The target is beta-phosphoglucomutase from Saccharospirillaceae.

Target sequence: MIDFSAYKAAIFDLDGVITDTAPFHFKAWKKLADELGIRFTEEDNEQLKGVDRMESLERLLALGEHRYSDEEKQAMAADKNAYYQQLIEQLTAEDILPGVMPLLDQLAKNSVKLAIASASRNARTILNGLQLTDRFDYIADPTYARSKPAPDIFLYAAYGVKVHPTQCIAFEDSIAGLQAIKDCSMFAVSVGHDDLRRYSDAHVHRLDELLT

Starting binder, a 74-residue minibinder: MTAEEVKKEILKRLYEVTGDEKEAEKIYKEEFGKSVKFYKKVMEEGDEEFAEIVYKSLLKRLKKFVKKLKEKKQ

The predicted pose of the binder on its target:
Amino acid sequence: MIDFSAYKAAIFDLDGVITDTAPFHFKAWKKLADELGIRFTEEDNEQLKGVDRMESLERLLALGEHRYSDEEKQAMAADKNAYYQQLIEQLTAEDILPGVMPLLDQLAKNSVKLAIASASRNARTILNGLQLTDRFDYIADPTYARSKPAPDIFLYAAYGVKVHPTQCIAFEDSIAGLQAIKDCSMFAVSVGHDDLRRYSDAHVHRLDELLT
Amino acid sequence: MTAEEVKKEILKRLYEVTGDEKEAEKIYKEEFGKSVKFYKKVMEEGDEEFAEIVYKSLLKRLKKFVKKLKEKKQ
């Protein structure tokens, strides 16, 4: 189906592609929302997919009526992150999504560089729990990256492995992420819901479909 | 081009559309500032080819943003 030998690097989003951290994010945001008296549902959490922490907080707070100072918002974001960090310590290699390991093996066999393009500052912690850190040549630092759909994090990942973006294939499960990939001229593989297909160059529901 | 020259180019274009230096500075900080810092890093590391890729990405974003601003004024 896809000729991986045509690419010099493969760039992966983390959540929804390598592993599913959405339940951990939901638990952490729900705890904050409950403390603030804000109704926060799983559907609300789905709208935060691919959104950075501070923007996610702003969207959560917009569900309520009270305004908070910048200092209060920083503290809320820090508290959510601290709790989220405790939750993701429970991750193990069993939390790797189907098809990830054989795909990484096949890419490595073809000498394809492997990189992570995640908006999460917790990407290394997650990869450590999954026992995958040594499988990736580079983990892009989101510090200087604007949020998806800006292409920043994918450009930084490509820079980290020293590969021109047009020689990269990238994997995403969000519209914003797929738009970021296309904005920097990479080949986009969407993973998940069929609605993602129109934003990508190839689509699968799960990564193991690429191996058949 | 230096990162400072790239910044000046972006601010000039934003000012031409907005007519307001404070608004242009705000947009720069919010939409371009991080990316120009990355451009600076790539240039300082001597990777002029990759710096050109980042610069072209910045110009593409600027063009799109300017178009959006002009549509709001109409």

All structures and binding effects described here are computed predictions, and none is an experimental measurement.

## Candidate 1: E31V+E49G

The double swap E31V+E49G is predicted to weaken binding. In the binder's second helix, E31 forms a salt bridge with target R146, whereas valine leaves only a backbone hydrogen bond. In the third helix, G49 gives up a marginal contact with target H164. The lost charge pair and glycine's poor fit in helices are both plausible causes.

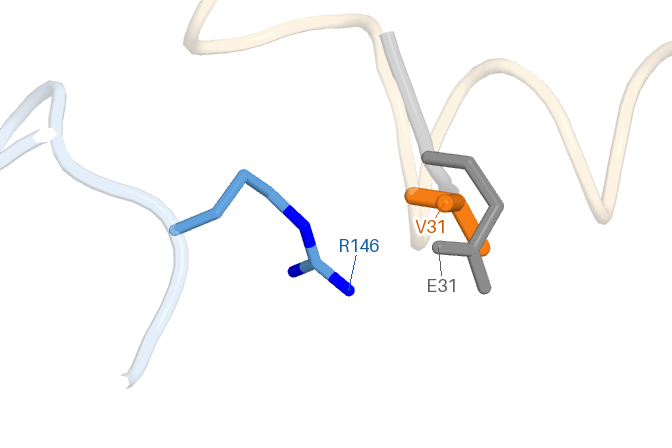
E31V beside target R146, with the old side chain gray, the new one orange and target residues blue, as in all close-ups. Throughout, dashed lines are the polar contacts of just the one model drawn; the description keeps to bonds found in a majority of the models.

## Candidate 2: E30K

E30K is predicted to leave binding essentially unchanged. Binder E30 only grazes target R146, and the lysine makes no lasting contact, which probably explains why a charge reversal matters so little. The starting binder remains the best design so far.

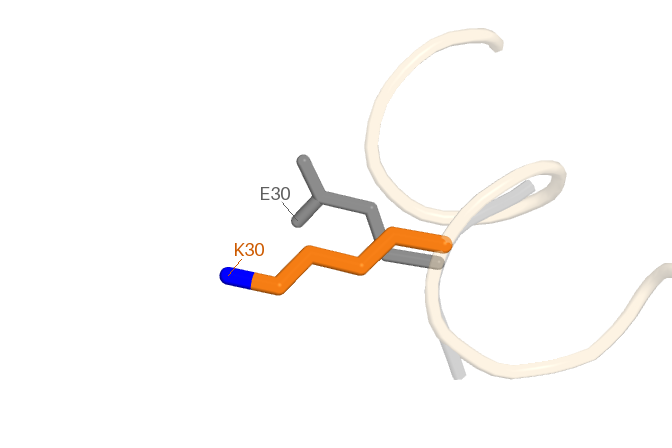
E30K, with no target residue near enough to draw.

## Candidate 3: K37P+I53V

Predicted binding weakens with K37P+I53V. Binder V53 rests against target H164 and P165 just as isoleucine does, while P37 loses the lysine's faint contact with target Y144. Proline lacks the amide hydrogen needed for helical hydrogen bonding and may distort the second helix, although the smaller side chain at 53 could also contribute.

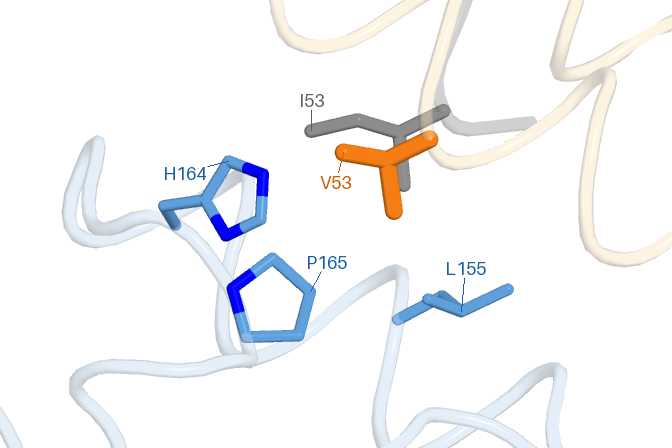
I53V with target L155, H164 and P165.

## Candidate 4: S35E

On its own, S35E is predicted to weaken binding. Binder S35 hydrogen-bonds to target D152, but the glutamate merely brushes target L155. Binder D47 also parts from target Y159, and binder K60 loses its salt bridge with target D183. A longer, negative side chain seems ill suited to a site where a small hydroxyl serves an aspartate.

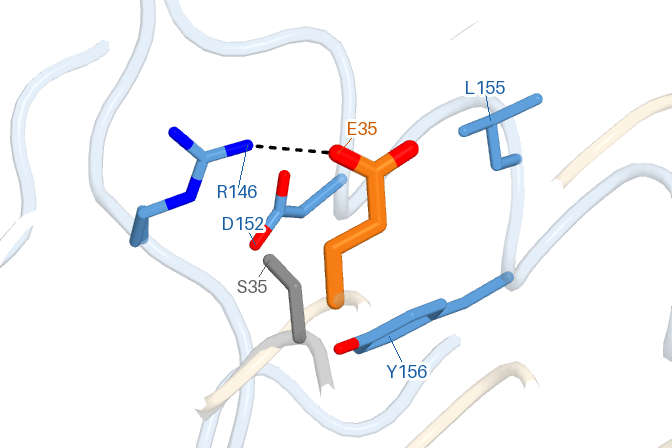
S35E with target R146, D152, L155 and Y156.

## Candidate 5: K34W+F38Y

K34W+F38Y is predicted to weaken binding sharply. Before the swaps, binder K34 lies against target Y144 and R146, and binder F38 against target Y156 and Y159. The candidate has no reliably modelled binding position, so its contacts cannot be interpreted. Added bulk along the second helix may crowd the interface, but neither swap can be singled out.

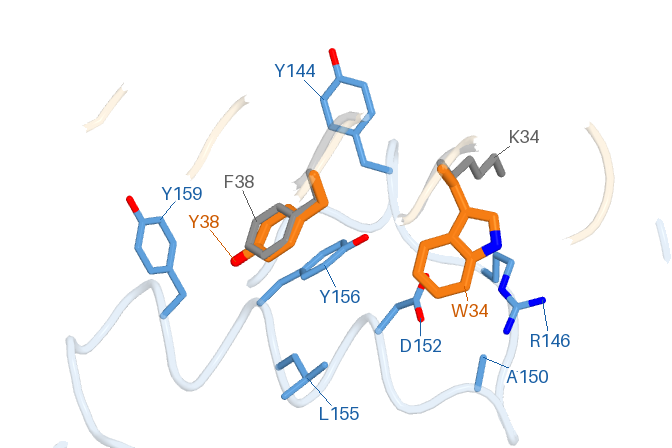
K34W+F38Y, laid onto the earlier pose, with target residues including Y144, R146, Y156 and Y159.

## Candidate 6: S57A

S57A is predicted to strengthen binding substantially. In the binder's third helix, serine lightly touches target P151 and L155; alanine does the same and also grazes target D183. So small a change in contacts hardly explains the gain. Alanine may help by stabilizing the helix and removing a hydroxyl from beside nonpolar residues. This candidate becomes the best design so far.

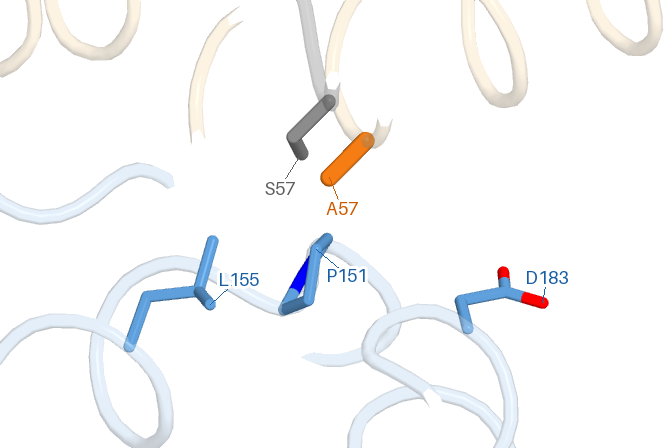
S57A with target P151, L155 and D183.

## Candidate 7: E30K+E44D

Together, E30K+E44D are predicted to strengthen binding, and both are carried forward alongside A57. Binder position 30 only skims target R146 with either side chain, and position 44 makes no persistent contact. Elsewhere, binder K41 comes to rest on target Y156, suggesting an indirect effect. E30K alone was neutral in the starting binder, but that different background prevents assigning the gain to E44D.

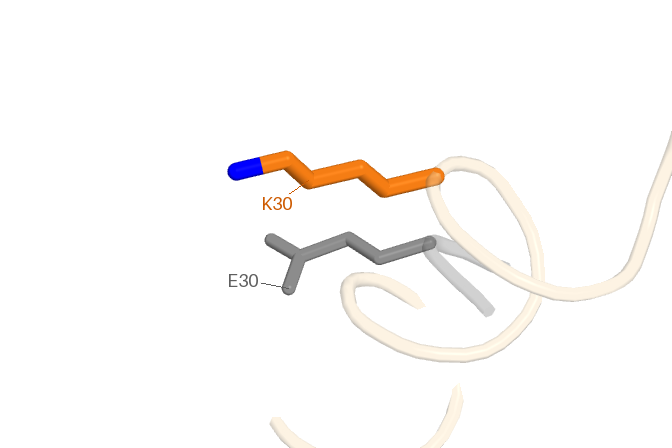
E30K, with no target residue within drawing range.

## Candidate 8: F38D+K41W

A large weakening of binding is predicted for F38D+K41W. In the best design so far, binder F38 sits against target L155, Y156 and Y159, with binder K41 also on Y156. The candidate yields no dependable pose. Placing a carboxylate on this largely nonpolar patch is probably costly, and the bulky tryptophan may add to the difficulty.

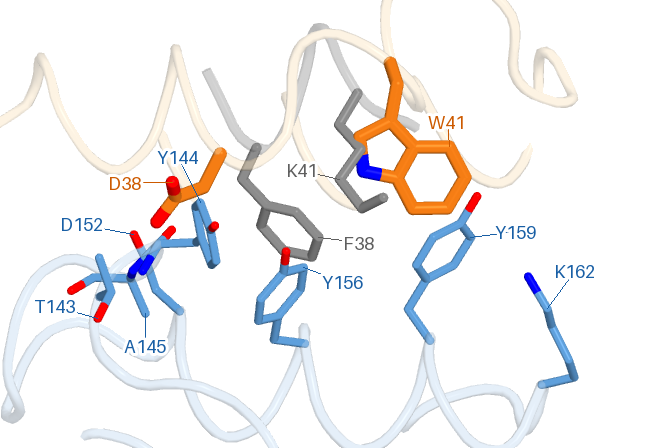
F38D+K41W, laid onto the earlier pose, with target residues including Y144, D152, Y156 and Y159.

## Candidate 9: K30V

K30V makes no appreciable difference to predicted binding, and the lysine is retained. Both side chains have only a glancing contact with target R146. Together with candidate 2, this suggests that binder position 30 tolerates acidic, basic and nonpolar residues alike.

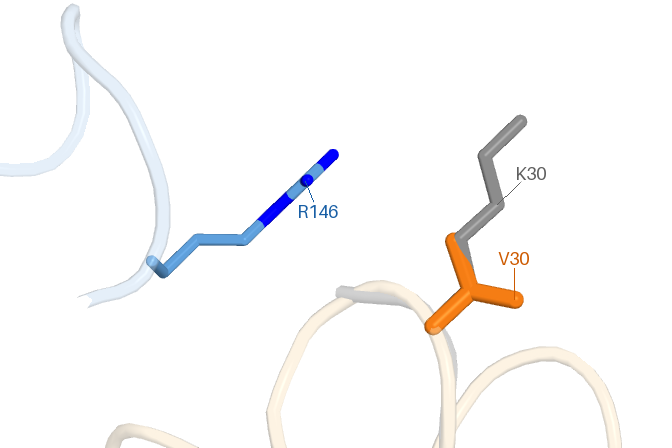
K30V beside target R146.

## Candidate 10: E45M+I53T

E45M+I53T is predicted to weaken binding considerably. Binder E45 both lies against target Y159 and hydrogen-bonds to it, whereas methionine scarcely reaches it. Binder T53 stays on target H164 and P165 and adds a hydrogen bond to H164. Binder E49 and F50 also settle on that histidine, but F50 leaves target L155 and binder K41 leaves target Y156. The new contacts apparently fail to offset the losses, for which either swap may be responsible.

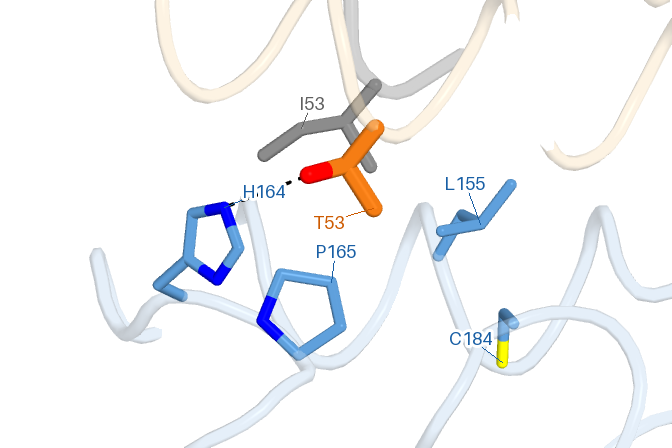
I53T with target L155, H164, P165 and C184.

## Candidate 11: K34D+E49A

With K34D+E49A, predicted binding stays about level, and neither swap is kept. Binder K34 hydrogen-bonds to the backbone of target T143 and rests on target A145; the aspartate meets target Y144 instead. Binder position 49 remains at the fringe of target H164. Binder F50 and K60 gain packing with target H164 and D183, respectively, while binder K41 and D47 lose their tyrosine contacts, so the changes may roughly cancel.

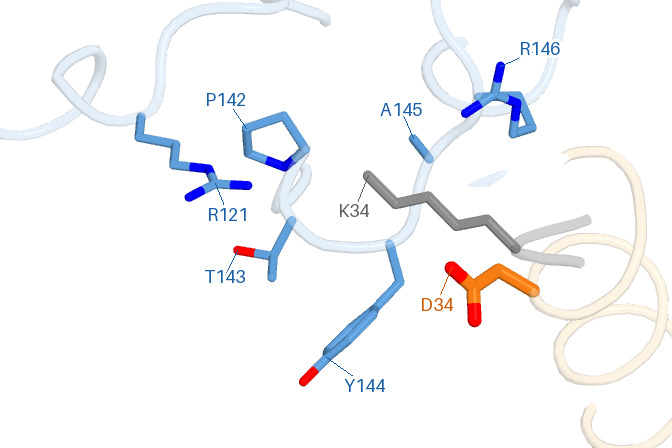
K34D with target R121 and the stretch from P142 to R146.

## Candidate 12: D47A+R61Y

The pair D47A+R61Y is predicted to weaken binding greatly. In the binder's loop, A47 preserves the aspartate's contact with target Y159. Binder R61 rests on target A150, close to the similarly charged target R146. Tyrosine removes that apparent repulsion and lies against R146, but abandons A150, and binder K34 loses its contact with target A145. The visible changes center on position 61, although this pair alone cannot establish the cause.

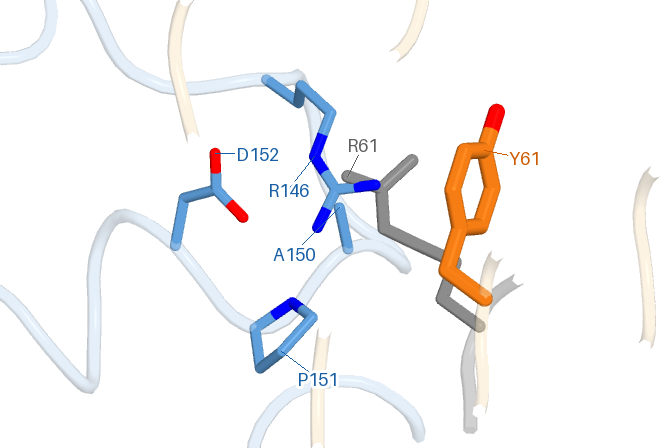
R61Y with target R146, A150, P151 and D152.

## Candidate 13: R61Y

R61Y alone is also predicted to weaken binding greatly, so the loss does not require D47A. The tyrosine again trades target A150 for R146. Binder K34 and K41 come away from target A145 and Y156, respectively, despite new packing by binder E49 and K60 elsewhere. A rigid ring may fit this site less well than a flexible arginine, and removing neighboring like charges is evidently no guarantee of improvement.

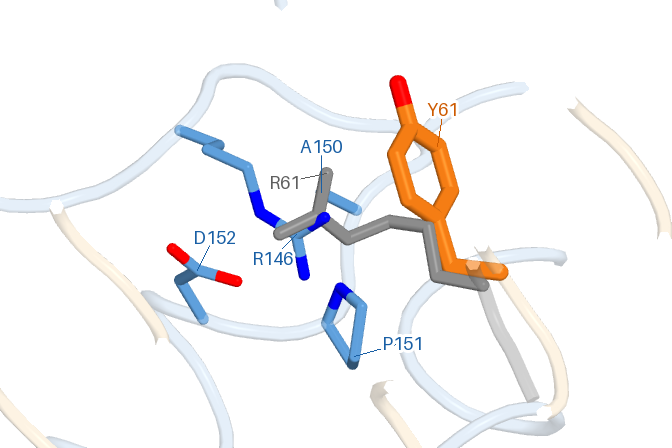
The single swap R61Y with target R146, A150, P151 and D152.

## Candidate 14: A57M

Binding is predicted to weaken markedly with A57M. Where binder A57 lightly touches target P151, L155 and D183, methionine presses against P151, L155 and C184. Meanwhile, binder E31 exchanges its salt bridge with target R146 for a backbone hydrogen bond, binder K34 leaves target A145, and binder F38 leaves target L155. The larger side chain probably displaces the binder. Of serine, alanine and methionine, the residue that is both small and nonpolar fares best.

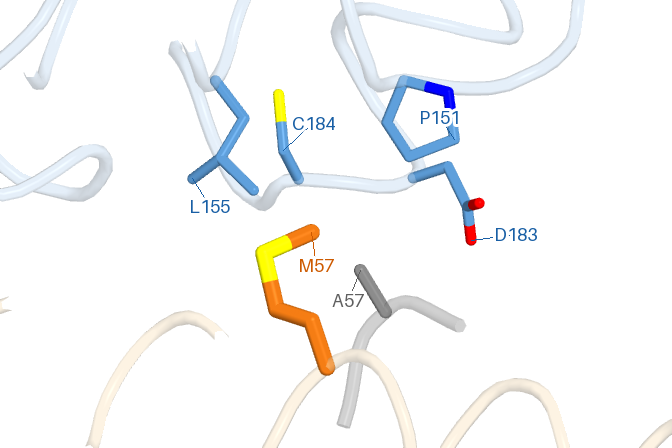
A57M with target P151, L155, D183 and C184.

## Candidate 15: F50H

F50H is predicted to weaken binding. Near the start of the binder's third helix, F50 nestles among target L155, A158, Y159 and P165. With histidine the binder adopts a different pose, in which H50 meets target Y138, Y159 and G160. The smaller, more polar ring probably anchors less well in the original hydrophobic site.

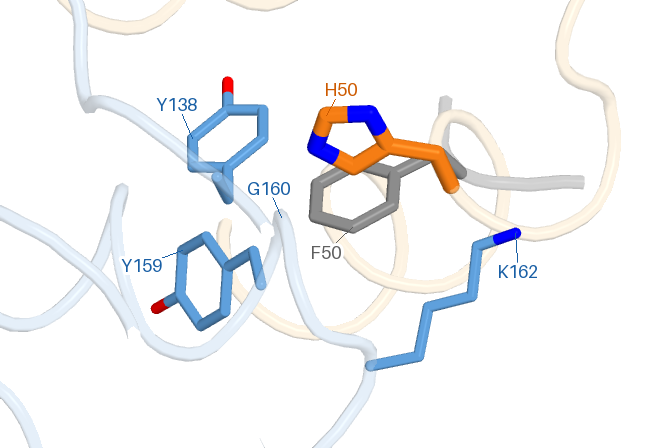
F50H, with the old binder laid onto the new pose, beside target Y138, Y159, G160 and K162.

## Candidate 16: F38L+L58I

F38L+L58I is predicted to strengthen binding, giving a new best design so far. Binder F38 contacts target L155, Y156 and Y159, whereas leucine keeps Y156 and picks up target Y144. Binder K37 and K41 join it on Y144, whose ring suits the hydrocarbon portions of lysine. Binder position 58 has no sustained target contact before or after. Closer packing around Y144 is a plausible explanation, but an internal effect of I58 cannot be excluded.

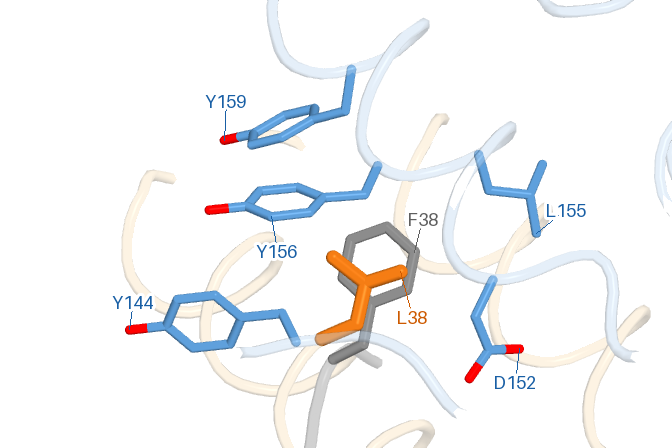
F38L with target Y144, D152, L155, Y156 and Y159.

## Candidate 17: V42I+E45V

For V42I+E45V, the prediction is weaker binding. Binder I42 keeps the valine's contact with target Y159, but V45 cannot make the glutamate's hydrogen bond and hardly reaches the ring. Binder K34 gains target R146, while binder K37 and L38 slip off target Y144 and binder F50 off target L155. As in candidate 10, losing E45 accompanies a setback, though neither candidate isolates it.

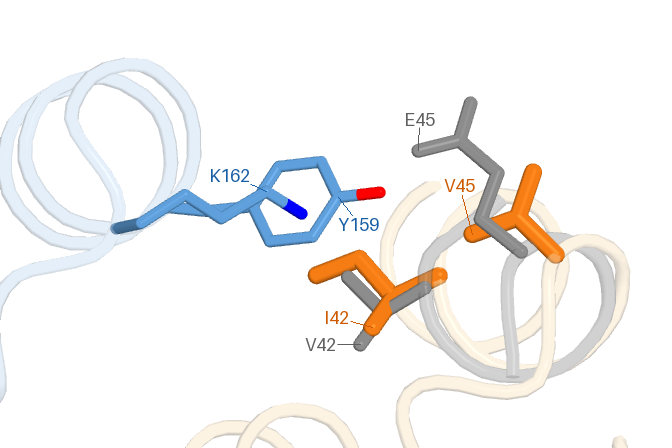
V42I+E45V with target Y159 and K162.

## Candidate 18: K37P+R61M

K37P+R61M is predicted to weaken binding severely. Binder M61 retains target A150 and exchanges R146 for P151. Proline removes the contact of binder K37 with target Y144; binder L38 and K41 leave that tyrosine too, although binder K34 moves onto it. Binder D47 also loses target Y159. Helix distortion and the absence of the arginine could each contribute, in keeping with candidates 3 and 13.

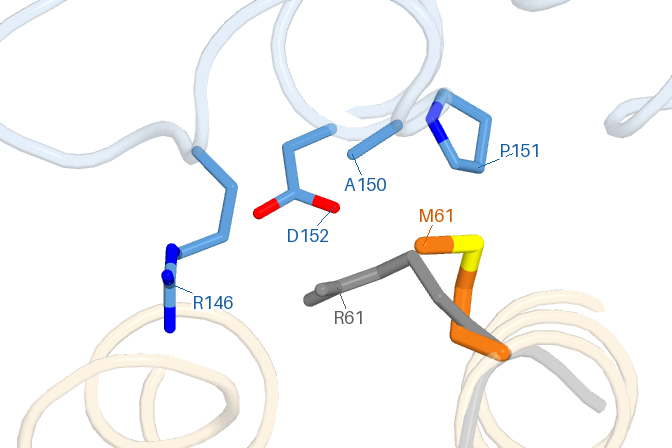
R61M with target R146, A150, P151 and D152.

## The final design and the target's preferences

The best design overall is candidate 16, which carries E30K+F38L+E44D+S57A+L58I. It is predicted to bind much more strongly than the starting binder, through a confidently modelled interface.

Final sequence: MTAEEVKKEILKRLYEVTGDEKEAEKIYKKEFGKSVKLYKKVMDEGDEEFAEIVYKAILKRLKKFVKKLKEKKQ

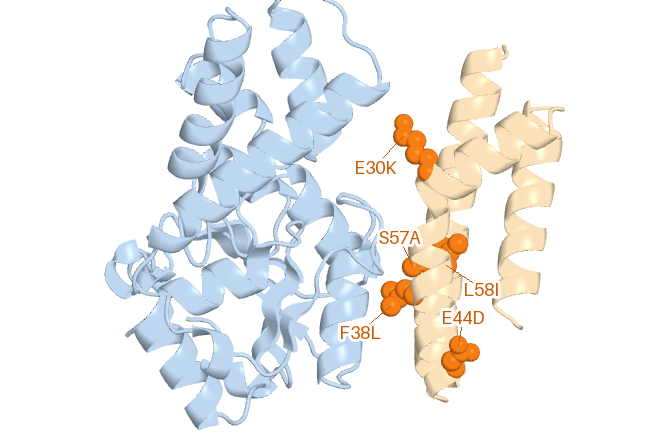
The final complex, with the target pale blue, the binder pale orange and side chains that differ from the start as orange spheres.

The predictions favor two helices covering the target's tyrosines and the nonpolar surface beside them. Binder K37, L38 and K41 cover target Y144, with L38 and K41 also on Y156. Binder V42, E45 and D47 surround target Y159, with the glutamate supplying a hydrogen bond. Binder position 50 suits a hydrophobic ring against target L155, A158, Y159 and P165, and binder I53 covers target H164 and P165. The clearest single gain comes from small, nonpolar alanine at binder position 57, facing target P151 and L155.

Polar contacts complete the modelled interface: binder E31 pairs with target R146, binder S35 with target D152, and binder K64 with target D183. Arginine is favored at binder position 61, against target A150, despite the nearby positive charge. Binder position 30 appears permissive.

On the binder, the single swaps argue against glutamate at 35, histidine at 50, methionine at 57 and tyrosine at 61. Less directly, the paired swaps discourage proline or glycine within the helices, added bulk or negative charge at 38, and nonpolar replacements for E31 or E45. Throughout, the predictions favor side chains that fit their own site while preserving contacts across the rest of the interface.